Designing a nanobody against bacterial ribosomal protein bS20

The nanobody covers a mostly helical surface of bS20, a protein of the small ribosomal subunit, where lysines and arginines surround a stretch of hydrophobic side chains. Every structure here is computed, and every statement about binding is inferred from those models rather than measured.

Target sequence: MPNIQSAKKRLRQSLVRRGRNRSAKSTIKTAIKRLQASVQAKEFDAARAQLTSLSKLLDQTASKGIIHSNKASRTKSRLSHFVKKAAAA

Starting nanobody: DVQLVESGGGSVQAGGSLRLSCAASGRTAWIRTMAWFRQAPGKEREFVVAIETDDGDTSYADSVKGRFTISVDNAKDTVYLQMNSLKPEDTAVYYCAAAIWGDLDDEDYDYWGLGTQVTVSS

Backbone model:
């Protein structure tokens, strides 16, 4: 017979994990939007600093299994390219 | 800053096919995920399919697997949904959505189209 208390604990932990994962992804999206705004405003020193912080956040999020490591690596590469291209224009 | 315009909707008999298009314009270089959602009258909007625009990775809802196919034409900033073996329960308004970042099964999209009606008669 399944342990009812064990099943309740697993459900509570799943709901907490889901909320934590959503929050982590929302934090990344907010940081990307801030980077976009800095690039748009041609504030490239700020954009480079934001890219560094965002790269760390992406790696930390991937190490927790919230996003796949390939997703983190691809995102870092795309954002770095956009900042570099915008600064050269 | 991003506009999404769906087209290709219409009426079709059960078993038939339709192809939907979603043209993106504006600041599309930041778009990383595009998706289709649908909403039937009296129901909550539901996920249908998503695609990552660079590598073509996809995620389909179980109810449409094997019948629907998403594809992307990056040269035109356009996403297509080929809908085969249509059923009356596929009747809905289909919405195109786009995100600057997220997982394929993420439902937090930044931009939405106005939708296109698909009606499947039995």

Residues are numbered sequentially along each chain, without an antibody numbering scheme. Each round makes replacements in the working design, the best so far, and is judged against it.

Round 1. The binder's R27, in CDR1, packs against and hydrogen-bonds to target Q40. Its W101, in CDR3, lies among target K25, I28, I32, L58, I67, K71 and T75, hydrogen-bonding to T75. Is the R27Q, W101F variant a stronger binder or a weaker one? Result: A stronger one, by prediction, and it becomes the working design. Q27 keeps the bond to Q40, while F101 occupies the same pocket without the bond to T75. Phenylalanine may suit this greasy pocket, and shedding a positive charge may help near a basic target, but neither replacement can be credited alone.

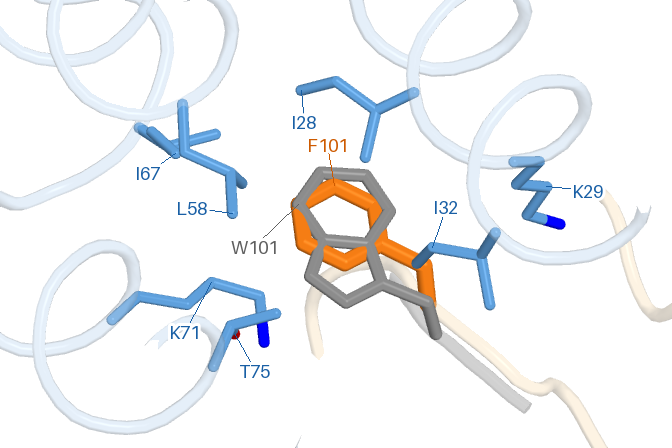
W101F beside target I28, K29, I32, L58, I67, K71 and T75, with the old side chain gray, the new one orange and target residues blue. Throughout, dashed lines are the polar contacts of just the one model drawn; some don't hold up in repeat predictions, and the text doesn't count them.

Round 2. The binder's R32, in CDR1, rests against target R78, close to the like charges of K71, R74 and R78. What is the net effect of R32Y? Result: A predicted gain in binding, so it is carried forward. Y32 packs against K71 and hydrogen-bonds to T75 and R78. Binder D54 gains a salt bridge to R74, though binder E52 loses one to K71. A neutral ring probably relieves repulsion while adding packing.

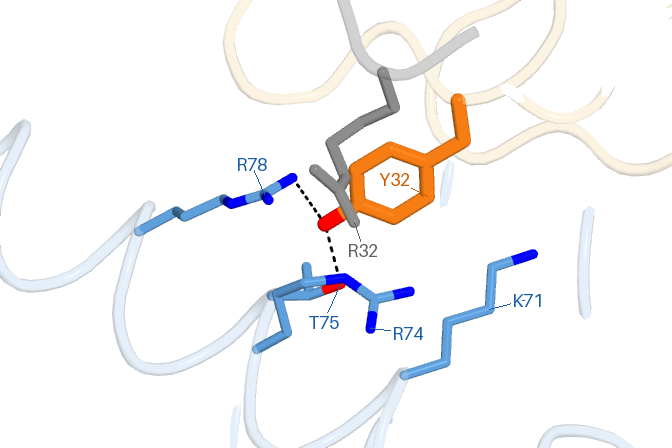
R32Y with target K71, R74, T75 and R78.

Round 3. The backbone of binder A29, in CDR1, hydrogen-bonds to target R78. Does A29M sacrifice binding strength? Result: Yes, predicted strength drops, and alanine stays. The nanobody shifts, M29 finds no steady partner, and neighboring W30 leaves target I32, Q36 and R78 while picking up H81. The longer side chain may not fit the loop's earlier placement.

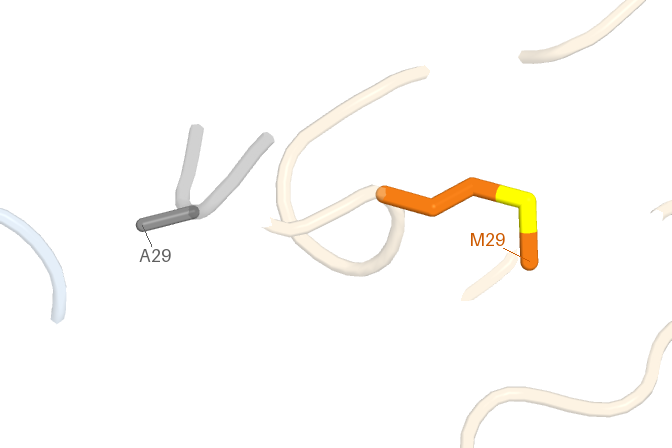
A29M, with the old binder laid onto the new pose and no target residue near enough to draw.

Round 4. In CDR3, binder D103 forms a salt bridge with target K25, and binder D110 with K29 and K33. True or false: D103G with D110E would cost binding. Result: True, the predicted loss is large, and both aspartates stay. The variant cannot be placed reliably on the target, so its contacts are unknown. Glycine removes a charge and glutamate holds one farther out; either could be responsible.

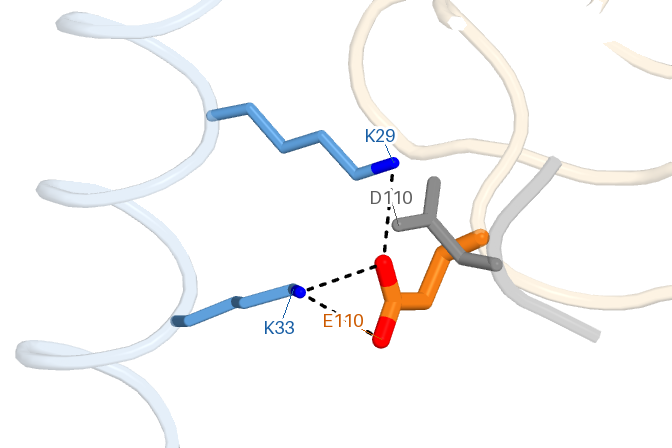
D110E with target K29 and K33.

Round 5. Binder W30, in CDR1, lies against target I32, Q36, R78, L79 and F82. How would W30F change the interaction? Result: It is predicted to strengthen it greatly, and the working design takes F30. The new ring keeps these partners except Q36. With no contacts gained, the size of the improvement is hard to explain, but a compact, wholly nonpolar ring may sit better on this patch.

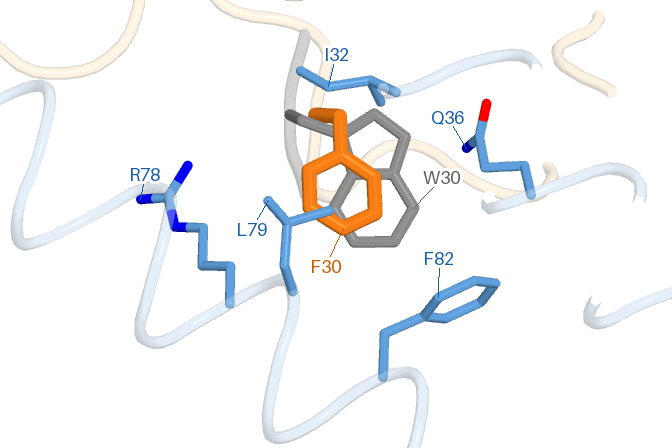
W30F with target I32, Q36, R78, L79 and F82.

Round 6. Binder Y32 now packs against target K71 and R78 and hydrogen-bonds to T75, while binder F101 nestles among I28, I32, L58, I67, K71 and T75. Which describes the Y32L, F101H variant, stronger or weaker? Result: Far weaker in the prediction, so it is set aside. L32 retains only R78. H101 hydrogen-bonds to T75 and, through a backbone bond, to K71, but no longer reaches L58. Losing the tyrosine and putting a polar ring in a greasy pocket are both plausible causes.

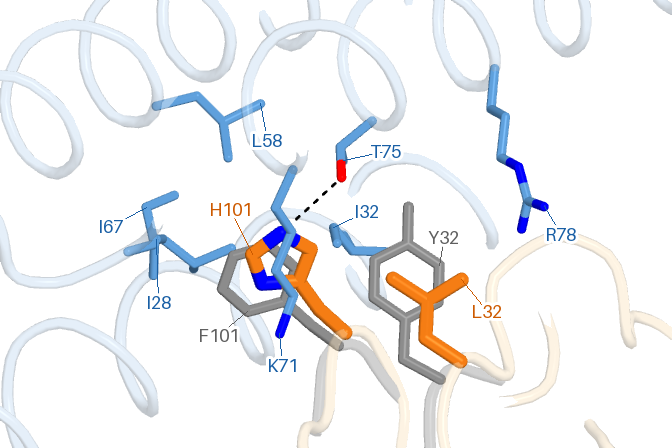
F101H and Y32L with target I28, I32, L58, I67, K71, T75 and R78.

Round 7. Binder G102, in CDR3, makes a backbone hydrogen bond to target K71. What does G102D do to binding overall? Result: It brings a large predicted loss, and glycine stays. D102 forms a salt bridge with target K29, but the bond to K71 disappears, as does the bridge from binder D103 to K25. The loop may need a backbone shape that glycine adopts most easily.

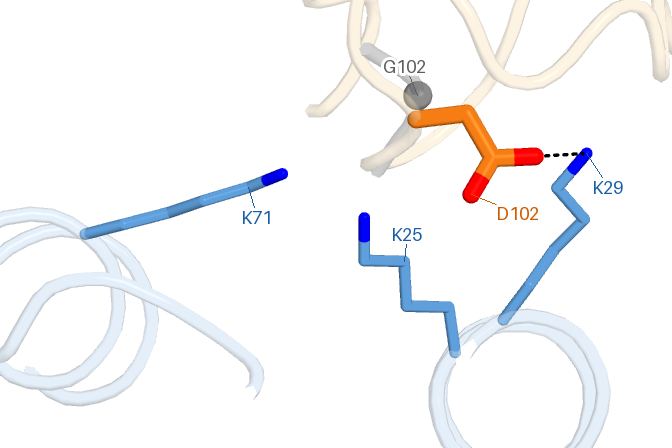
G102D with target K25, K29 and K71.

Round 8. Binder I100, in CDR3, leans on target K29, I32 and K33. Does I100T give up binding strength? Result: Yes, a great deal by prediction, and isoleucine is kept. T100 only grazes K29. The smaller, polar side chain probably cannot cover I32 and the hydrocarbon stems of the lysines.

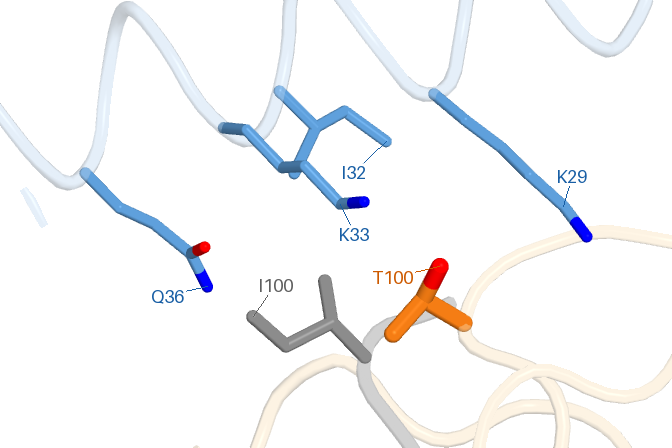
I100T with target K29, I32, K33 and Q36.

Round 9. Binder F30 sits against target I32, R78, L79 and F82. True or false: F30Y would cost the binder some of its hold. Result: True, much predicted binding is lost, and F30 remains. Y30 keeps those partners and adds Q36, while binder D110 stops packing against K33. These small changes hardly explain the drop, though the hydroxyl may be unwelcome here, as tryptophan's larger, partly polar ring seems to be.

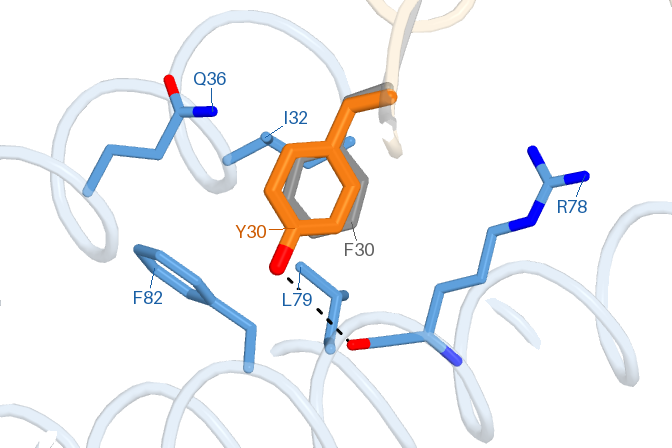
F30Y with target I32, Q36, R78, L79 and F82.

Round 10. Binder F101 fills the pocket around target I28, I32, L58 and I67, and binder D110 pairs with K29 and K33. How would F101K with D110F alter the interaction? Result: It is expected to weaken it greatly, and neither is adopted. No dependable binding arrangement emerges. Lysine brings positive charge to a greasy pocket with basic edges, and phenylalanine cannot form salt bridges, but their effects cannot be separated.

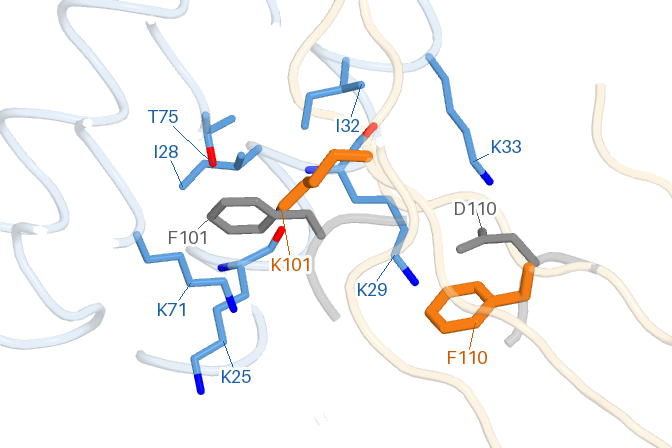
F101K and D110F, laid onto the earlier design's pose, with target K25, I28, K29, I32, K33, K71 and T75.

Round 11. Binder D110 both packs against and forms salt bridges with target K29 and K33. Does D110P alone make a stronger binder or a weaker one? Result: A much weaker one, as modelled, so aspartate stays. Again the nanobody's position is uncertain. This isolated change suggests that position 110 matters, though proline may distort the backbone as well as remove the charge.

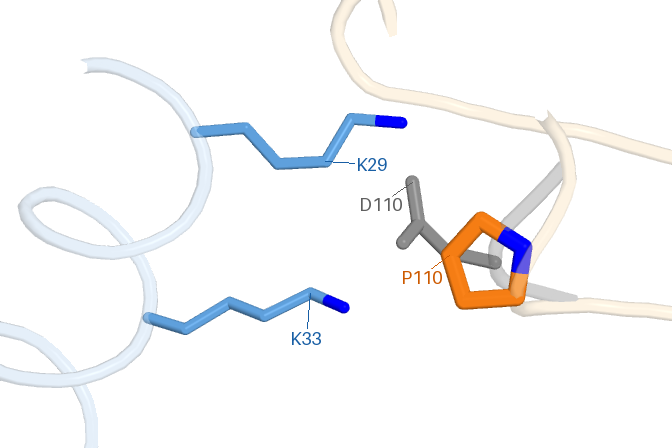
D110P, laid onto the earlier design's pose, with target K29 and K33.

Round 12. Binder F30 covers target I32, R78, L79 and F82, and the backbone of binder G102 bonds to K71. What is the net effect of F30L with G102Y? Result: A large computed loss in binding, and the pair is dropped. The nanobody moves, with L30 touching Q36, L79 and F82 but leaving I32 and R78. Y102 packs against K71 without the backbone bond. New salt bridges from binder E52 and D55 to target K71 and R74 evidently do not compensate, and either replacement could be the cause.

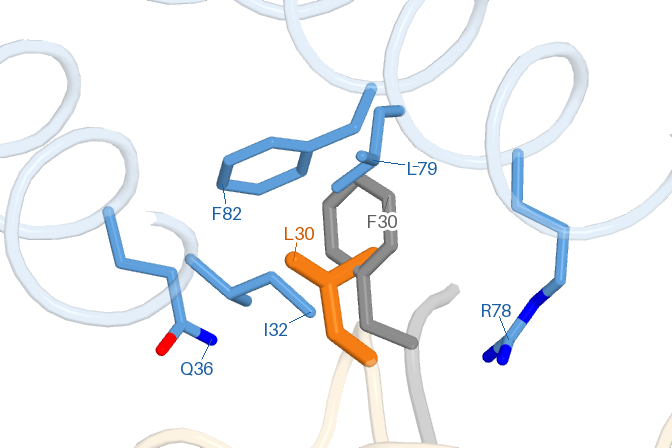
F30L with target I32, Q36, R78, L79 and F82.

Round 13. Binder Q27 now only brushes target Q36 and F82. Does Q27L sacrifice binding strength? Result: No, predicted strength is about the same, and the working design keeps Q27. L27 makes similarly glancing contact with Q36, Q40 and F82. This position seems too peripheral for the swap to matter.

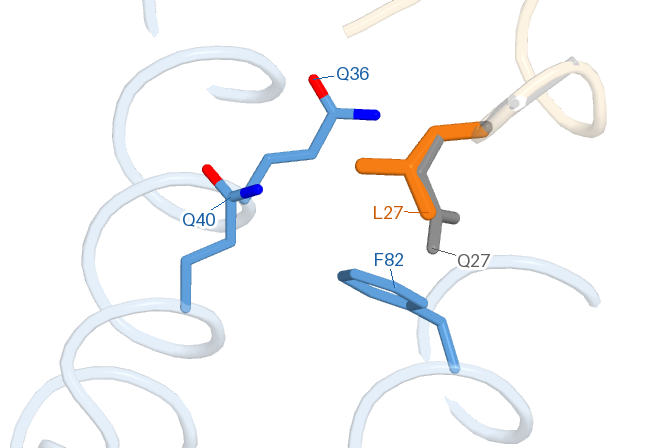
Q27L with target Q36, Q40 and F82.

Round 14. Binder Y32 engages target K71, T75 and R78, while binder D110 bridges K29 and K33. True or false: Y32W with D110A would cost binding. Result: True, predicted binding falls steeply, and both are discarded. The models settle on no trustworthy placement. Tryptophan may be too bulky, but every other variant changed at 110 also lacks a reliable placement, so D110A could be enough.

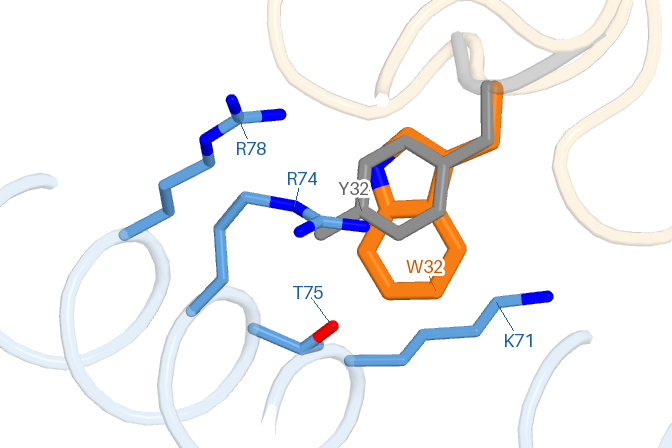
Y32W, laid onto the earlier design's pose, with target K71, R74, T75 and R78.

Round 15. Binder F101 contacts target I28, I32, L58, I67, K71 and T75, and binder D108, in CDR3, makes a backbone hydrogen bond to K29. How would F101L with D108F change the interaction? Result: It would weaken it greatly, by prediction, and the working design stands. L101 no longer reaches I32, L58 or I67, and F108 merely skims K29. Leucine may underfill the pocket, although the change at 108 could also contribute.

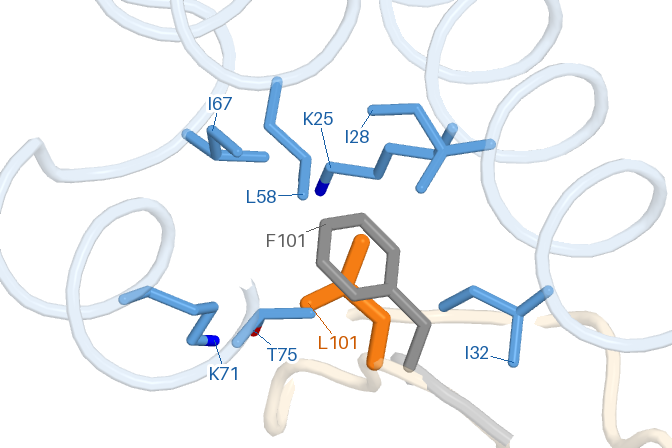
F101L with target K25, I28, I32, L58, I67, K71 and T75.

Round 16. Binder Y32 lies against target K71 and R78 and hydrogen-bonds to T75. Is the Y32E variant stronger or weaker? Result: Much weaker, the prediction says, and tyrosine stays. E32 forms salt bridges with both basic residues and keeps the bond to T75, but loses the packing. Opposite charge apparently cannot substitute for a ring lying along those long side chains.

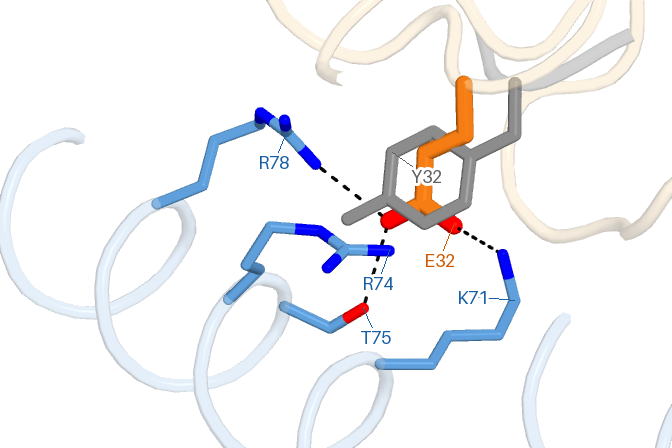
Y32E with target K71, R74, T75 and R78.

Round 17. With binder Y32 still set among target K71, T75 and R78, what is the net effect of Y32N? Result: A large predicted loss, so it is not kept. N32 scarcely meets K71 and R78, and the bond to T75 is gone, as is binder A29's backbone bond to R78. Asparagine is probably too short to do tyrosine's work.

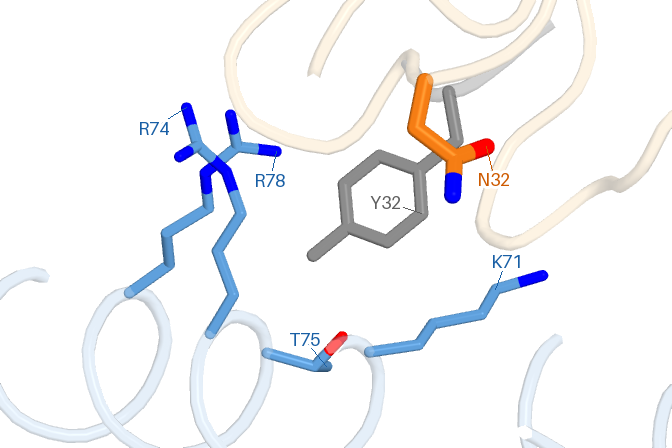
Y32N with target K71, R74, T75 and R78.

The best design overall comes from round 5 and carries R27Q, W30F, R32Y and W101F. Its interface is modelled with confidence, and it is predicted to bind far better than the starting nanobody.

Final nanobody: DVQLVESGGGSVQAGGSLRLSCAASGQTAFIYTMAWFRQAPGKEREFVVAIETDDGDTSYADSVKGRFTISVDNAKDTVYLQMNSLKPEDTAVYYCAAAIFGDLDDEDYDYWGLGTQVTVSS

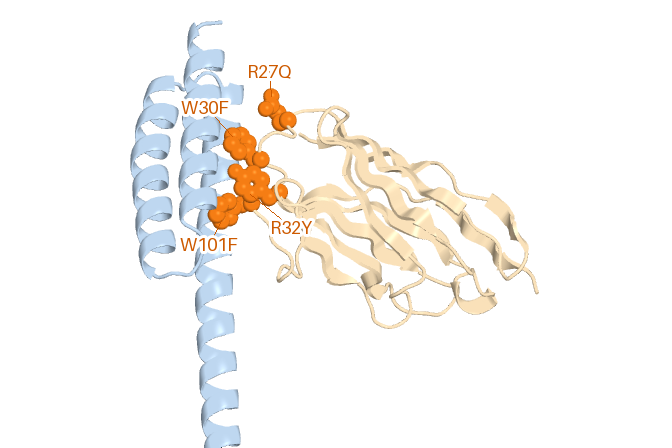
The whole final complex, with the target pale blue, the binder pale orange and the side chains that differ from the start as orange spheres.

What does this target want from a binder? The predictions favor a hydrophobic center: binder F30 against target I32, L79 and F82, binder I100 across target K29, I32 and K33, and binder F101 in the pocket lined by I28, I32, L58 and I67. Phenylalanine beats tryptophan and tyrosine at 30, while the evidence at 101 comes only from paired replacements. At binder position 32 they favor tyrosine, which offers both packing and a hydrogen bond amid target K71, T75 and R78.

Around that center, the favored design places aspartates beside basic target residues: D54 by R74 and R78, D103 by K25, and D110 by K29 and K33. Of these, D110 has the most support, since every variant replacing it fares far worse. Small residues are preferred at binder positions 29 and 102, where backbone bonds reach the target, and position 27 accepts glutamine or leucine. The predictions argue against arginine at 32, polar substitutes at 30 or 100, and giving up ring packing or a backbone bond for an extra salt bridge.